The target is the molecular chaperone DnaJ from Aliarcobacter cryaerophilus.

Target sequence, possibly a single domain: MNYDDFIKAVELFGIISNMSKKDIKKRYLKLSKKYHPDMSGGSNEKFMELKKSYEILQEYMDSYNFSFEESEFKKQFPAFTNYKNWVK

Starting nanobody, numbered sequentially along the chain: EVQLVESGGGLVQAGGSLRLSCAASGSTLGAFSSRWYRQAPGKQRELVASITSDGFTGYVDSVKGRFTISRDNAENTLYLQMNSLKPEDTAVYYCWDMEYVGGFVSYWGQGTQVTVSS

All structures and changes in binding described here are computational predictions, not laboratory measurements.

## Mutant 1: D54S/Y100N

In the starting nanobody, the first parent sequence, D54 in CDR2 grazes target K30, while Y100 in CDR3 lies against target E45, K46 and E49. Under D54S/Y100N, predicted affinity for the target goes down sharply. No reliable complex emerges. Asparagine may cover these long helical side chains poorly, although the lost charge at position 54 could also contribute.

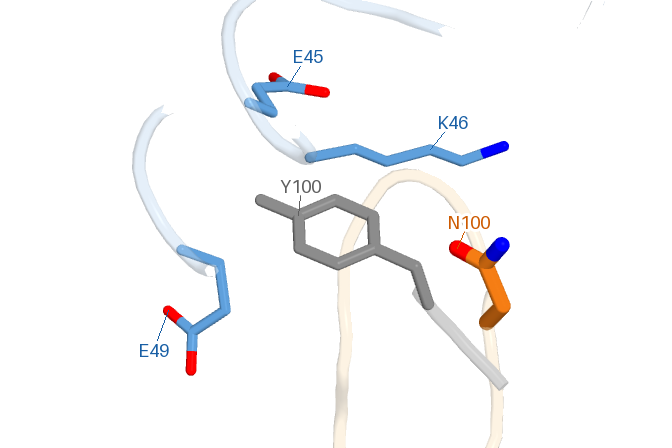
Y100N beside target E45, K46 and E49, with the old side chain in gray, the new one in orange and target residues in blue. Throughout, dashed lines are the polar contacts of just the one model drawn; a bond that most other predictions lack is treated as absent in the text.

## Mutant 2: G58F/W96D

G58 in CDR2 lies at the edge of target I16, and W96 in CDR3 rests on target E11. Once G58F/W96D is made, the predicted interaction is severely undermined. The binder's placement becomes uncertain. Aspartate would put a negative charge beside E11, and phenylalanine may need more room than the glycine site offers.

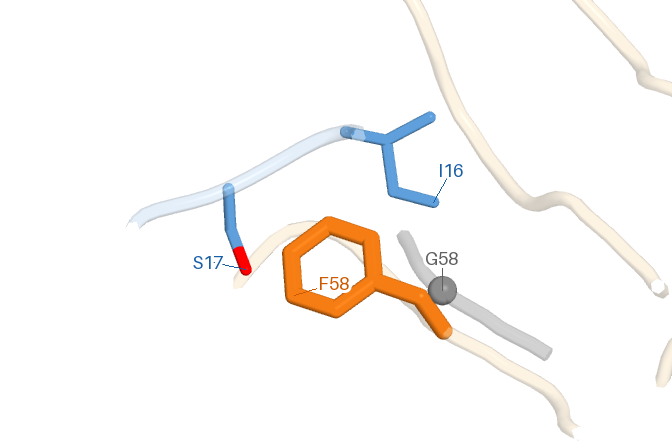
G58F near target I16 and S17.

## Mutant 3: F56E/M98F

F56 in CDR2 packs against target M19 and R27, and M98 in CDR3 against target L12. Compared with the parent sequence, F56E/M98F is predicted to bind far worse. It has no dependable pose. Glutamate might pair with R27 but would forfeit nonpolar contact with M19, while a rigid ring at 98 may fit less readily than flexible methionine.

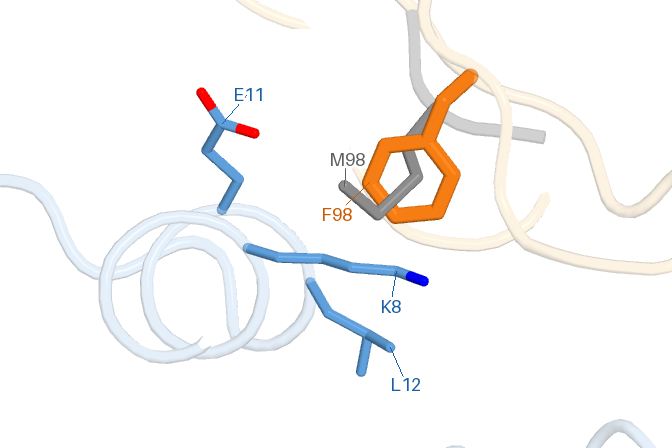
M98F with target K8, E11 and L12.

## Mutant 4: S50D/Y100R

S50 in CDR2 touches target I16, and Y100 spans target E45, K46 and E49. As far as predicted binding goes, S50D/Y100R is highly detrimental. No convincing arrangement is found. Burying aspartate against isoleucine is probably costly, and arginine, though complementary to the glutamates, would also approach the positive K46.

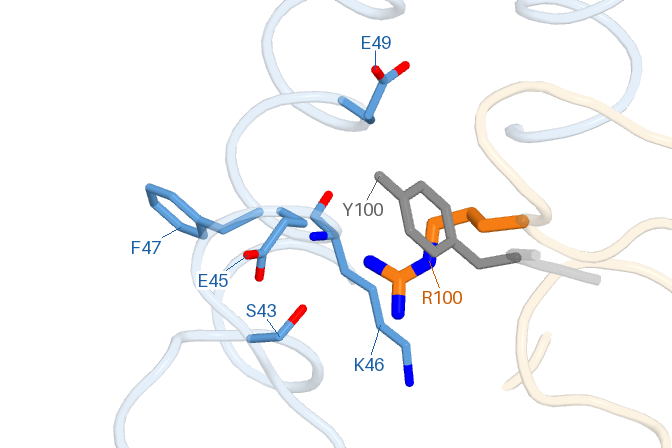
Y100R, superimposed on the parent's pose, among target S43, E45, K46, F47 and E49.

## Mutant 5: S53G/S106D

S53 in CDR2 brushes target L31, K34 and Y35, whereas S106 in CDR3 has no stable contact. Under S53G/S106D, predicted affinity goes up, and this mutant becomes the parent sequence. The G53 backbone hydrogen-bonds to target K34, and D106 forms a salt bridge with target K8. Nearby, binder T52 gains a hydrogen bond to target R27, and binder D54 settles against target L31. Glycine may let CDR2 sit closer while aspartate adds a peripheral charge pair, but their contributions cannot be separated.

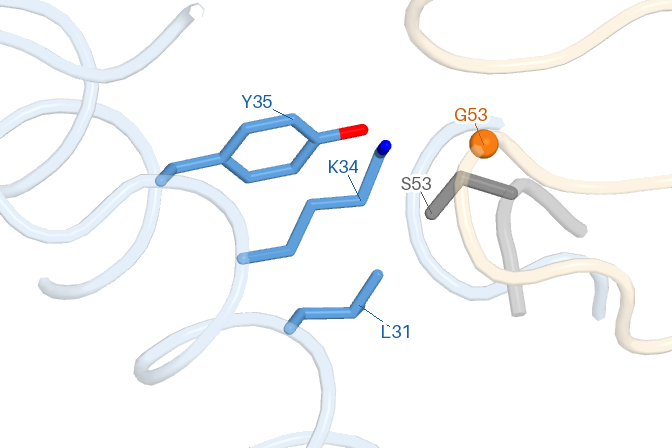
S53G beside target L31, K34 and Y35.

## Mutant 6: G53D/W96G

The binder's G53 now bonds through its backbone to target K34, and W96 still covers target E11. Once G53D/W96G is made, the modelled interaction is greatly weakened. No trustworthy pose remains. Restoring a side chain at 53 may disturb the close approach of CDR2, and removing the indole at 96 probably leaves a gap over E11.

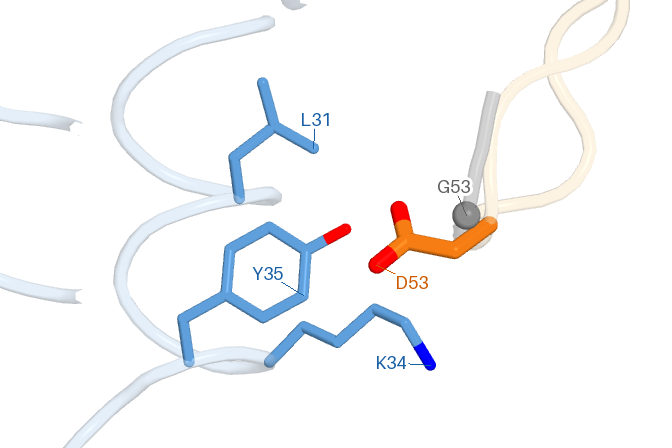
G53D, overlaid on the parent's pose, with target L31, K34 and Y35.

## Mutant 7: S33I/F56D/G58S

S33 in CDR1 hydrogen-bonds to the backbone of target E11, F56 lies on target M19 and R27, and G58 skims target I16. Relative to the parent sequence, S33I/F56D/G58S is expected to bind much more weakly. Its docking is unresolved. An acid again replaces the ring beside M19, and branched isoleucine may crowd the E11 backbone; the role of S58 is unclear.

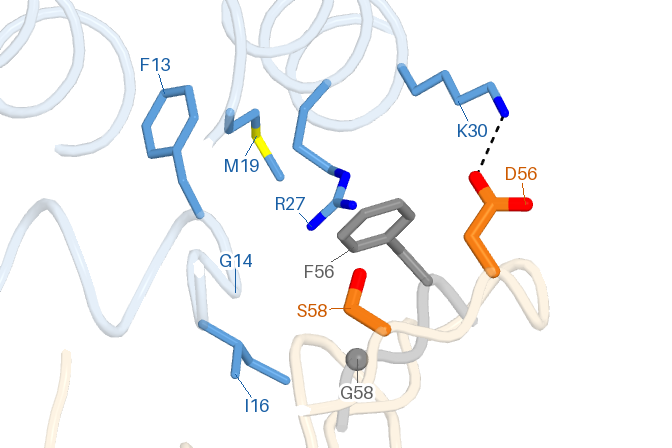
F56D and G58S near target F13, G14, I16, M19, R27 and K30.

## Mutant 8: S50N/Y59F

Both CDR2 residues border target I16, S50 directly and Y59 only marginally. For predicted binding, S50N/Y59F is detrimental. N50 reaches target G14 as well as I16, while F59 remains marginal. The contacts do not readily explain the loss, though asparagine, like aspartate earlier, may be too large and polar for this site.

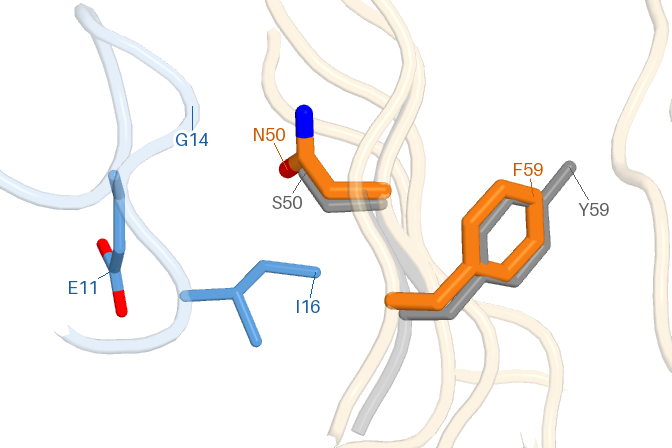
S50N and Y59F with target E11, G14 and I16.

## Mutant 9: R35L/F104V

R35 in CDR1 lies along target E11 and hydrogen-bonds to the backbone of target I15; F104 in CDR3 contacts target L12 and E49. Under R35L/F104V, computed affinity falls steeply. The complex cannot be placed with confidence. Leucine lacks arginine's charge and side-chain hydrogen bonding, and valine is probably too short to bridge L12 and E49, so either replacement could be responsible.

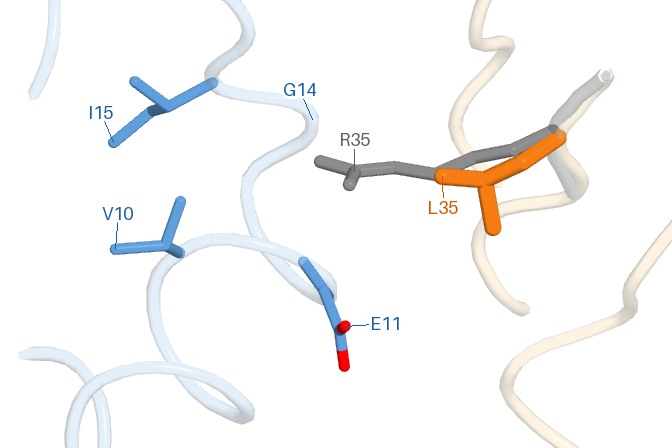
R35L, superimposed on the parent's pose, beside target V10, E11, G14 and I15.

## Mutant 10: T28D/S33A

In CDR1, T28 makes no lasting contact, while S33 bonds to the backbone of target E11. Once T28D/S33A is made, the predicted interaction is strengthened, and both replacements enter the parent sequence. D28 stays clear of the target, A33 only grazes E11, and binder F56 extends its packing to target G14. The serine hydrogen bond is evidently dispensable here. A small shift in seating may account for the gain, but the contacts do not establish this.

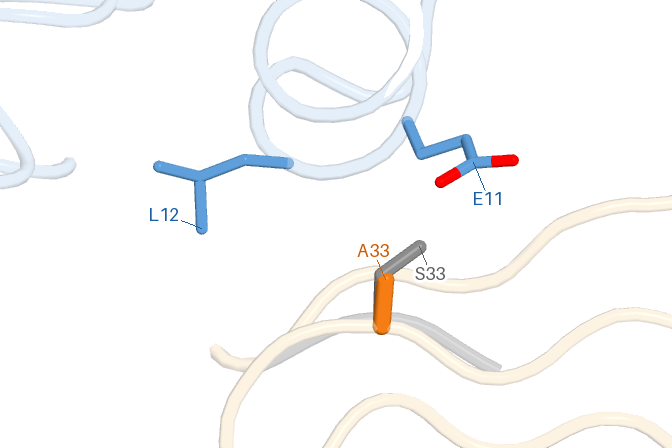
S33A next to target E11 and L12.

## Mutant 11: D54E/Y59D/F104V

In the current parent, D54 forms a salt bridge with target R27 and touches target K30 and L31. Y59 skirts target I16, and F104 rests on target L12 and E49. Against this parent, D54E/Y59D/F104V is predicted to be a far poorer binder. No credible pose results. Glutamate keeps the charge but may overreach R27, and D59 brings a charge near I16. The recurrence of F104V also casts suspicion on losing that ring.

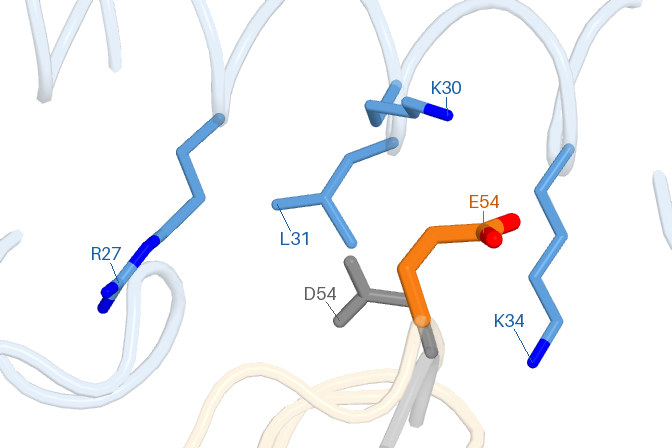
D54E among target R27, K30, L31 and K34.

## Mutant 12: W96K/Y100V

W96 packs against target E11, and Y100 against target E45, K46 and E49. As far as predicted binding goes, W96K/Y100V is neutral, and the parent sequence is retained. K96 forms a salt bridge with E11, while V100 keeps E45 and E49 but loses K46. Binder R35 also forms a salt bridge with E11, binder Y37 hydrogen-bonds to it, and the binder's G102 backbone bonds to E45. These polar contacts plausibly offset the lost aromatic surface, so neither ring appears indispensable.

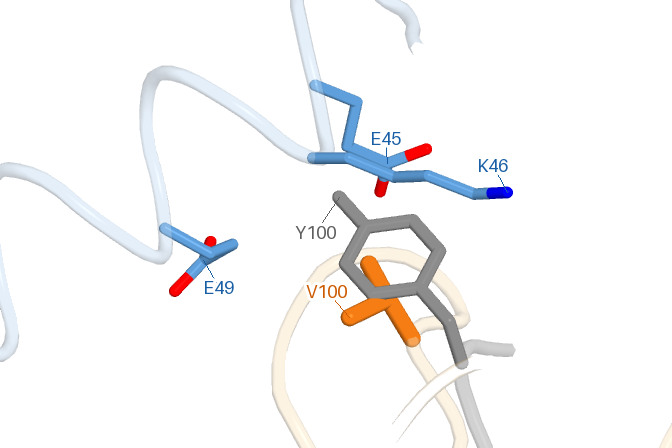
Y100V with target E45, K46 and E49.

## Mutant 13: Y59S/E99Q/V101G

Y59 has only glancing contact with target I16, and E99 and V101 in CDR3 have no persistent partners. Under Y59S/E99Q/V101G, predicted affinity rises, making this the new parent sequence. S59 remains peripheral, and neither Q99 nor G101 engages the target, so direct contacts offer no explanation. Removing a negative charge near an acidic surface, or giving CDR3 more freedom, may help indirectly.

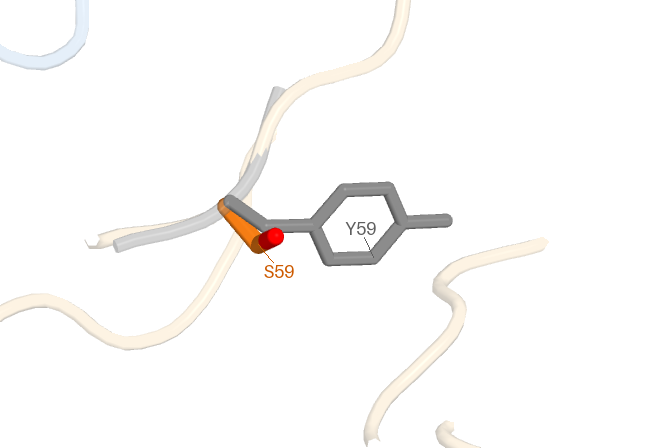
Y59S, with no target residue close enough to be shown.

## Mutant 14: G53P/D54Y/Y100R

The G53 backbone bonds to target K34, D54 pairs with target R27 and touches target L31, and Y100 covers target E45, K46 and E49. Once G53P/D54Y/Y100R is made, the modelled interaction is badly undermined. The binder has no well-defined position. Proline restricts the backbone, tyrosine cannot preserve the salt bridge, and arginine returns to the neighborhood of K46; any of these might be disruptive.

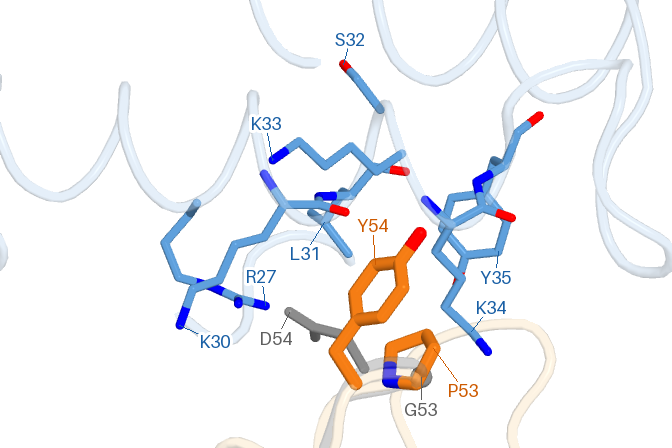
G53P and D54Y, overlaid on the parent's pose, along target R27, K30, L31, K34 and Y35.

## Mutant 15: D28T/A33S/S59Y

These replacements restore the starting residues at sites where D28 has no stable contact, A33 grazes target E11 and S59 grazes target I16. Compared with the parent sequence, D28T/A33S/S59Y is predicted to bind far worse. S33 regains its bond to the E11 backbone, while T28 and Y59 remain peripheral. Binder A31 and S50 pick up packing against target Y35 and I16, respectively. However, binder D54 slips from target L31 to K34, and F56 loses target G14.

This reverses the F56 change seen in mutant 10, suggesting that the seating of CDR2 matters more than the recovered hydrogen bond. Q99 and G101, both still present, are not enough to sustain the predicted gain.

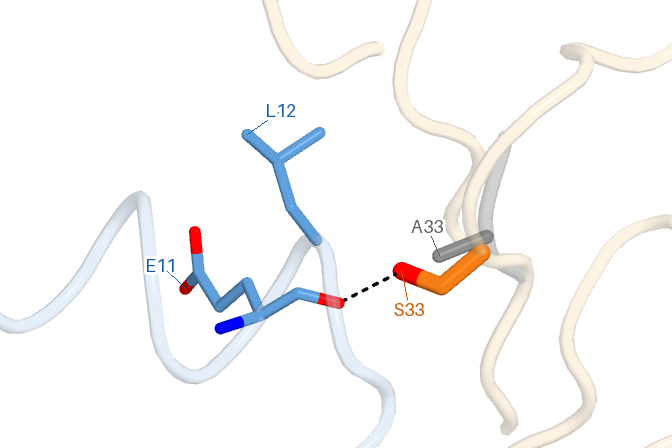
A33S beside target E11 and L12.

## Mutant 16: D54L/F56E/M98R

D54 engages target R27 and L31, F56 covers target G14, M19 and R27, and M98 nestles against target K8, E11 and L12. In terms of predicted binding, D54L/F56E/M98R is strongly detrimental. No reliable pose is obtained. Leucine gives up the salt bridge, glutamate removes the aromatic surface, and arginine brings positive charge toward K8, probably compromising both loops.

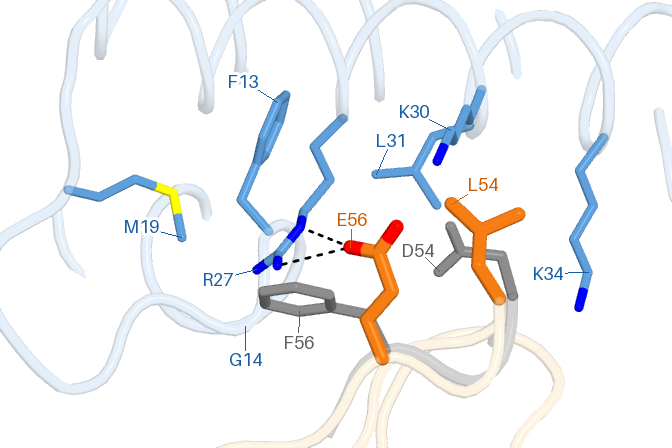
D54L and F56E with target residues including G14, M19, R27 and L31.

## Mutant 17: G53N/M98K

G53 supplies the backbone bond to target K34, and M98 packs against target K8, E11 and L12. Under G53N/M98K, expected affinity goes down markedly. N53 touches target L31 but loses the K34 bond, while K98 forms a salt bridge with E11 and retains L12. Binder S50 and T52 gain packing against target I16 and R27, respectively, and binder D54 pairs with target K30. Yet D54 leaves L31, F56 leaves target G14, and the salt bridge from binder D106 to K8 disappears. Asparagine may displace CDR2 while lysine repels K8, costs that the new charge pairs apparently cannot repay.

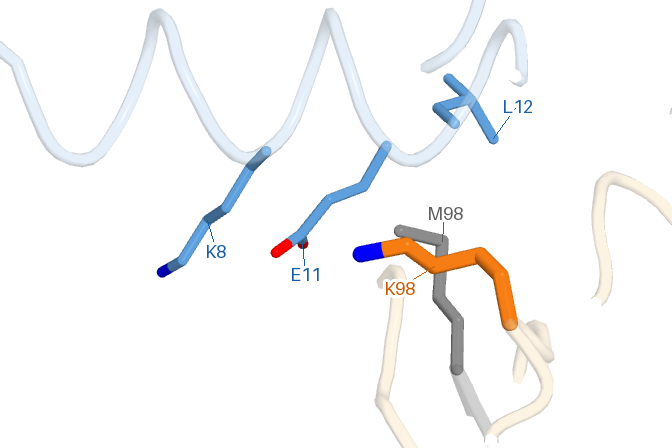
M98K with target K8, E11 and L12.

## What the predictions favor

The best design is mutant 13, which carries T28D/S33A/S53G/Y59S/E99Q/V101G/S106D. It is predicted to bind far better than the starting nanobody, although its modelled interface is only moderately confident.

Final sequence: EVQLVESGGGLVQAGGSLRLSCAASGSDLGAFASRWYRQAPGKQRELVASITGDGFTGSVDSVKGRFTISRDNAENTLYLQMNSLKPEDTAVYYCWDMQYGGGFVDYWGQGTQVTVSS

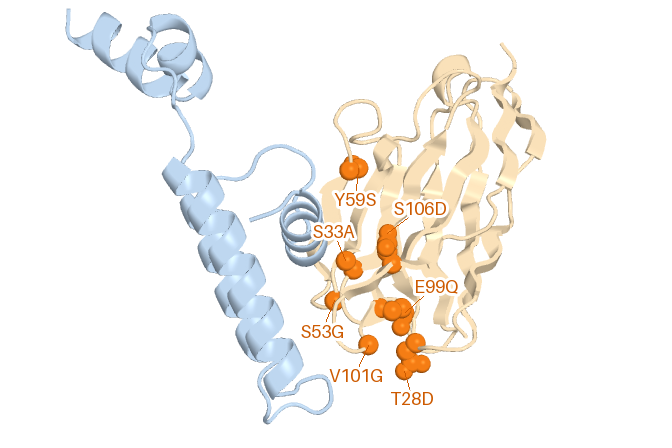
The final complex, with the target in pale blue, the binder in pale orange and side chains that differ from the start as orange spheres.

Because every mutant combines replacements, preferences at individual positions remain inferences. Around target K8, E11 and L12, the predictions favor flexible, nonpolar M98, aromatic F104 and acidic D106, with R35 lying along E11 and reaching the I15 backbone. Position 96 accepts tryptophan or, alongside V100, lysine. Binder Y100 covers target E45, K46 and E49, while the unaltered A31 and F32 hold target Y35, and framework L47 meets target I16.

In CDR2, the predictions favor glycine at 53 for its backbone bond to target K34, a short acid at 54 and hydrogen-bonding T52 for target R27, and an aromatic ring at 56 over target G14, M19 and R27. Small residues suit binder positions 33, 50, 58 and 59. D28, Q99 and G101 accompany predicted gains without steady contacts of their own.

The changes to avoid, judging by the mutants containing them, are acids at 50, 56 or 96, glycine at 96, larger residues at 53, substitutes for D54 or R35, aromatic or basic residues at 98, asparagine or arginine at 100, and valine at 104. Overall, the predictions favor a closely seated CDR2 and preserved nonpolar packing, with charge pairs added where they leave that fit intact.